Student: The target is a HIT domain-containing protein from Sar, with this sequence: MLGAGVRDTDPPTLFDKIISGEIPAAIVKQDDKMMAFKDINPAGPAHVLIIPKDRNGLTRLGKASVEHKEILGHLMVTAAEISNDKSLGFGDGARIVVNDGPDGGQEVMHLHVHVIGGRAMQWPPG

The starting antibody Fv is: VH: EVQLVESGGGLVQPGGSLRLSCAASGFTFEDDSMVWVRQAPGKGLEWVAFIGPDGELTYYADTMKGRFTISRDNSKNTLYLQMNSLRAEDTAVYYCTRRPLMGPPNTVWGQGTLVTVSS VL: DIQMTQSPSSLSASVGDRVTITCSASSSVFEIYWYQQKPGKSPKPWIYRTDNLESGVPSRFSGSGSGTDFTLTISSLQPEDFATYYCQHRDRHRWTFGQGTKVEIK

Tutor: Every structure and binding outcome discussed here is a computational prediction, not a measurement.

Student: Numbering each chain sequentially, the first step is VH P100L/VL F30Y. What happens?

Tutor: Predicted affinity is lower, so the starting design remains the template. VH Leu100 keeps the backbone hydrogen bond that proline makes to the target's Asn41. VL Phe30 lies against the target loop from Pro42 to Pro45, and tyrosine keeps most of that contact but loses Ala43. An added hydroxyl may suit this nonpolar patch poorly, or VH may miss proline's rigidity.

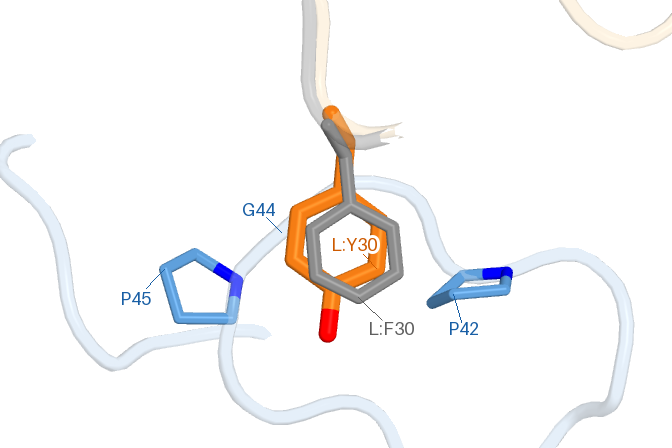
VL F30Y beside target Pro42, Gly44 and Pro45, with the old binder overlaid on the new pose, the old side chain gray, the new one orange and target residues blue. The close-ups each come from a single predicted structure, whose polar contacts are dashed; the text follows the consensus of the predictions, so the two can differ.

Student: What about VH D54Y, in CDR-H2?

Tutor: Predicted affinity is essentially unchanged, and the template stays. Aspartate only grazes the target's Met109, whereas tyrosine rests against Val108 and Met109 and hydrogen-bonds to the Met109 backbone. Extra contact does not always bring a benefit.

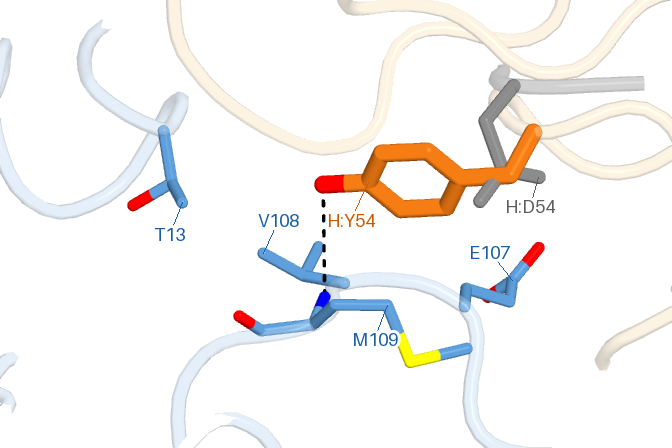
VH D54Y with target Thr13, Glu107, Val108 and Met109.

Student: How does VH Y59R/VL R49M fare?

Tutor: It gives a predicted gain and becomes the template. VH Tyr59 hardly reaches the target's Pro102 and Gly105, while arginine donates a hydrogen bond to the Pro102 backbone. VL Met49 sits against target Pro42 as arginine did, offering an uncharged partner for that ring. Elsewhere, VH Glu30 gains a salt bridge to target Lys17, and VH Leu57 now meets target Glu107. Either substitution could be responsible.

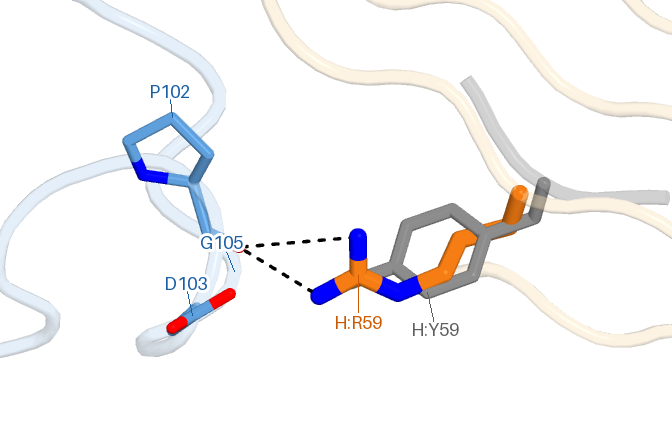
VH Y59R with target Pro102, Asp103 and Gly105.

Student: And VH F50I/L57R?

Tutor: Predicted affinity is much lower, so the pair is dropped. VH Phe50 leans on the target's Glu107, but isoleucine finds no stable contact. VH Arg57 forms a salt bridge with Glu107, yet gives up leucine's contacts with Pro102 and Gly105. The pose shifts, and despite some new contacts, VH Glu30 and Asp31 both lose their salt bridges to target Lys17. The original side chains probably help seat the antibody.

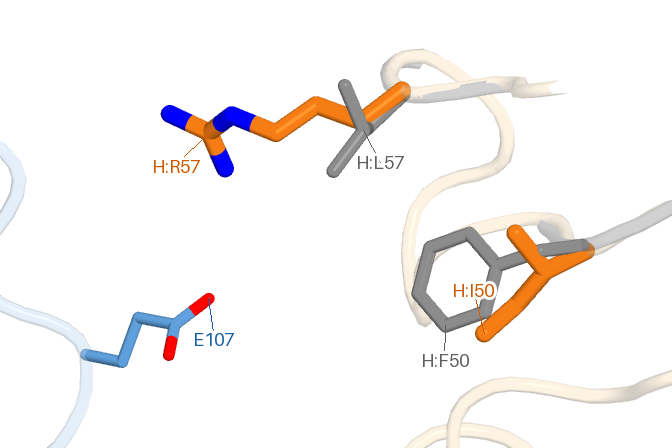
VH L57R/F50I with target Glu107, the old binder overlaid on the new pose.

Student: What does VH M102S do in CDR-H3?

Tutor: Predicted affinity is higher, and this becomes the template. Methionine touches the target's Leu14, Ile18, Ala25 and Phe37, while serine retains only Leu14. The contacts do not explain the gain, though a smaller residue may let the loop settle with less strain.

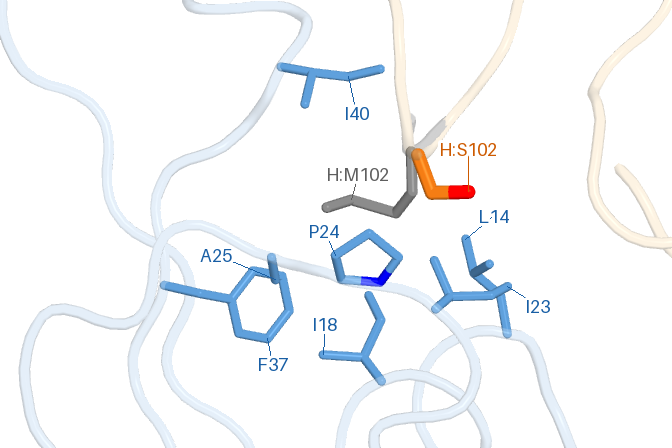
VH M102S with target Leu14, Ile18, Ile23, Pro24, Ala25, Phe37 and Ile40.

Student: In the same loop, what comes of VH G103K/P105Y?

Tutor: A large predicted loss, so neither is kept. Both original residues skim the target's Ile40. VH Lys103 only brushes Ile40 and Asn41, and VH Tyr105 has no lasting contact, although VH Pro104 now lies against Ile40. These changes seem too small to explain the loss. Glycine and proline may be needed to shape the loop.

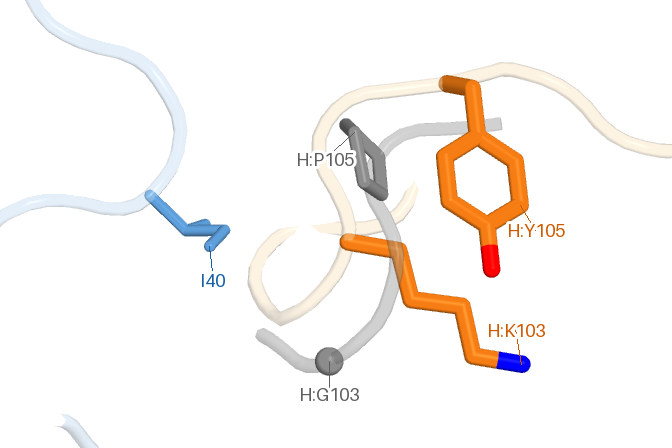
VH G103K/P105Y with target Ile40.

Student: Does VH T58K change anything?

Tutor: Predicted affinity holds level, and the template stays. Neither threonine nor lysine steadily touches the target. VL Arg92 regains a salt bridge to target Asp39 and a hydrogen bond to the Asn41 backbone, both present in the starting design, without evident benefit.

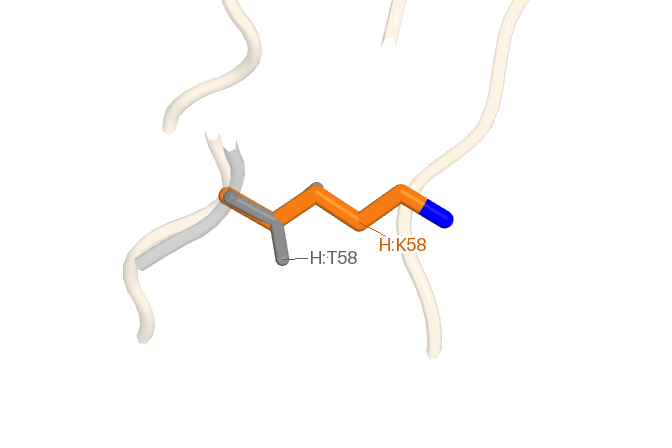
VH T58K, with no target residue near enough to draw.

Student: And VL R90T, in CDR-L3?

Tutor: There is no appreciable predicted change, so it is not adopted. This position stays clear of the target with either residue. The same VL Arg92 contacts return, while VL His93 loses its hydrogen bond to the backbone of target Gly105.

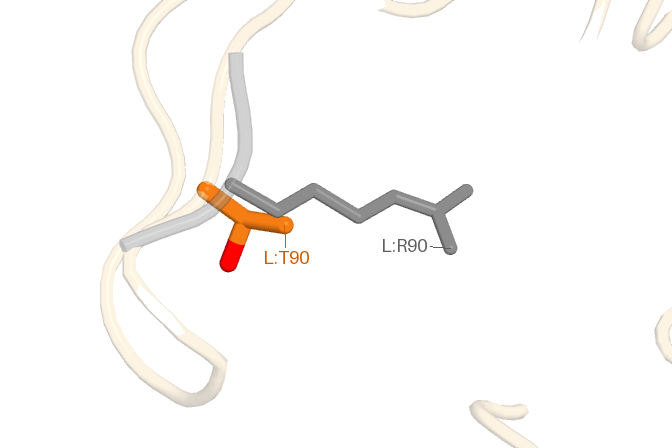
VL R90T, with no target residue within drawing range.

Student: How about VH D31V/L101I/VL F30L?

Tutor: Predicted affinity falls sharply, and the template stands. VH Val31 still touches the target's Leu14 and Lys17 but cannot form aspartate's salt bridge to that lysine. VH Ile101 adds Glu107 and Val108 to leucine's contact with Leu14. VL Leu30 loses target Ala43. The missing charge pair and aromatic ring are both plausible causes.

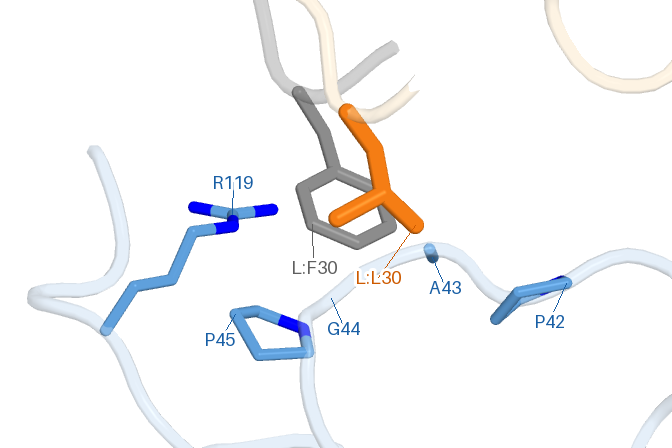
VL F30L with target Pro42, Ala43, Gly44, Pro45 and Arg119.

Student: What happens with VH S33E, in CDR-H1?

Tutor: It brings a large predicted loss and is discarded. Serine hydrogen-bonds to the target's Glu107. With glutamate, the complex cannot be modelled with confidence, so its contacts are unknown. A longer, negative side chain would probably crowd and repel Glu107.

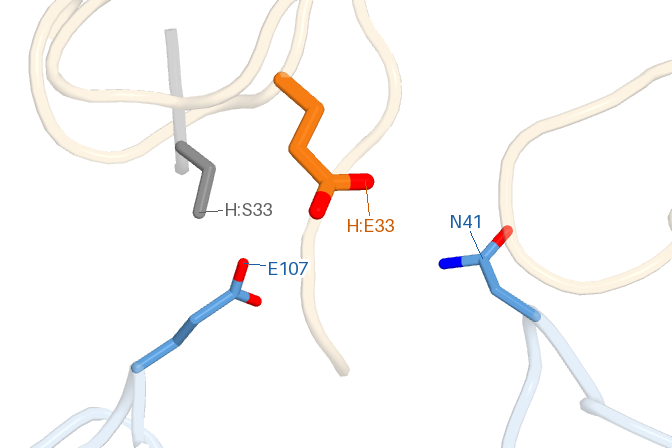
VH S33E with target Asn41 and Glu107.

Student: What is the result of VH D31Y/L101A/VL F30L?

Tutor: Predicted affinity is far lower, and none is retained. VH Tyr31 hydrogen-bonds to the backbone of target Pro12 and touches Thr13, Leu14 and Lys17, but the salt bridges from VH positions 30 and 31 to Lys17 disappear. VH Ala101 still reaches Leu14, and VL Leu30 again misses Ala43. Neither tyrosine's added contacts nor the returning VL Arg92 bonds appear to compensate.

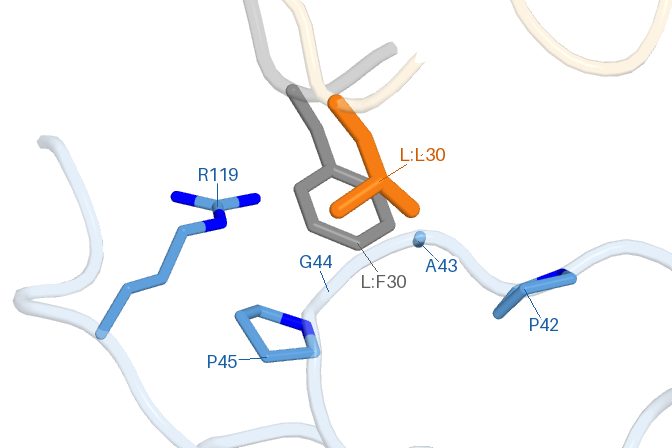
VL F30L beside target Pro42, Ala43, Gly44, Pro45 and Arg119.

Student: And VH D54S/VL S28D/E31V?

Tutor: This is a predicted gain, and all three enter the template. VH Asp54 grazes the target's Glu107 and Met109, and serine only Met109. VL Ser28 has a backbone hydrogen bond to target Gln122, which aspartate merely brushes. VL position 31 makes no steady contact before or after. The contacts offer no clear explanation. Removing a negative charge near Glu107 might help, but D54Y does that too without a gain.

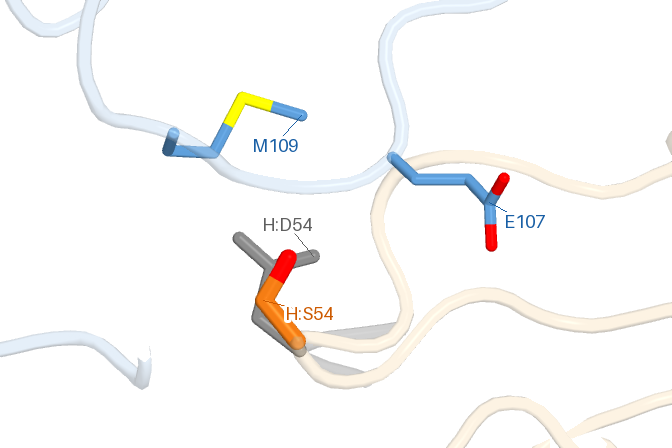
VH D54S with target Glu107 and Met109.

Student: How does VH D31S/S102R turn out?

Tutor: The predicted loss is large, so the template is unchanged. VH Ser31 lacks the salt bridge and scarcely reaches the target's Leu14 and Lys17. VH Arg102 adds Ile23 to serine's Leu14 contact, but brings bulk and charge to a hydrophobic surface. Both could contribute.

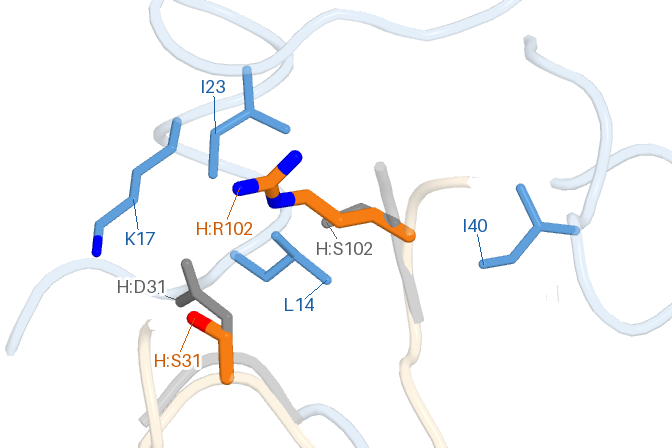
VH S102R/D31S with target Leu14, Lys17, Ile23 and Ile40.

Student: What about VH R59P?

Tutor: Predicted affinity is about the same, and arginine stays. Proline loses the hydrogen bond to target Pro102 and makes no steady contact. VL His93 also loses its bond to target Gly105, while VH Leu101 gains contact with Glu107. The Arg59 bond therefore seems dispensable here.

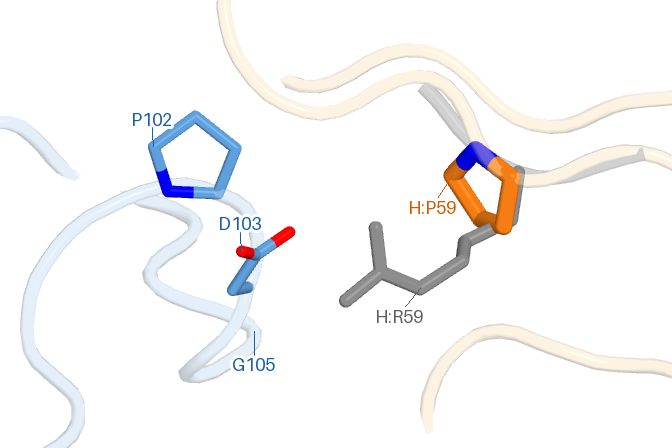
VH R59P with target Pro102, Asp103 and Gly105.

Student: Which design is best overall?

Tutor: The one carrying VH D54S/Y59R/M102S and VL S28D/E31V/R49M, with a confidently modelled interface and much higher predicted affinity than the start: VH: EVQLVESGGGLVQPGGSLRLSCAASGFTFEDDSMVWVRQAPGKGLEWVAFIGPSGELTRYADTMKGRFTISRDNSKNTLYLQMNSLRAEDTAVYYCTRRPLSGPPNTVWGQGTLVTVSS VL: DIQMTQSPSSLSASVGDRVTITCSASSDVFVIYWYQQKPGKSPKPWIYMTDNLESGVPSRFSGSGSGTDFTLTISSLQPEDFATYYCQHRDRHRWTFGQGTKVEIK

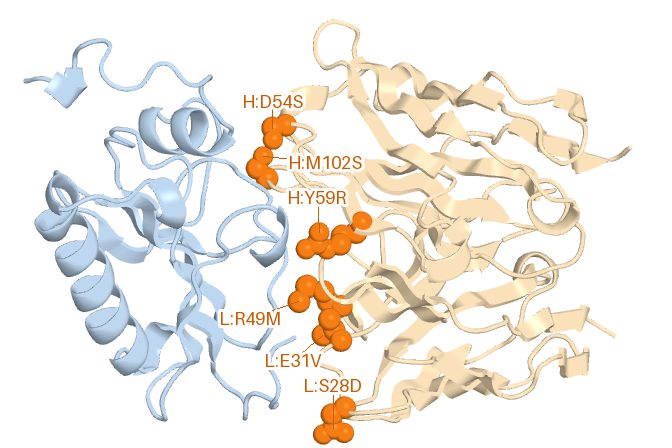
The final complex, with the target pale blue, the binder pale orange and side chains that differ from the start as orange spheres.

Student: So what does this target want from a binder?

Tutor: The predictions favor surrounding its Glu107 with a small hydrogen-bond donor at VH Ser33, positive charges at VH Arg99 and VL Arg92, and packing from VH Phe50, Pro53, Leu57 and VL His93. Its Lys17 pairs with acidic VH Glu30 and Asp31. Its Pro42 to Pro45 loop suits nonpolar VL Phe30 and Met49, while Asn41 bonds to the VH Pro100 backbone. Near its Leu14, small serine at VH 102 is preferred to methionine.

The predictions argue against glutamate at VH 33. They also discourage replacing VH Asp31, VL Phe30, the VH Phe50 and Leu57 pair, or the glycine and prolines at VH 100, 103 and 105, although those losses all come from combined substitutions.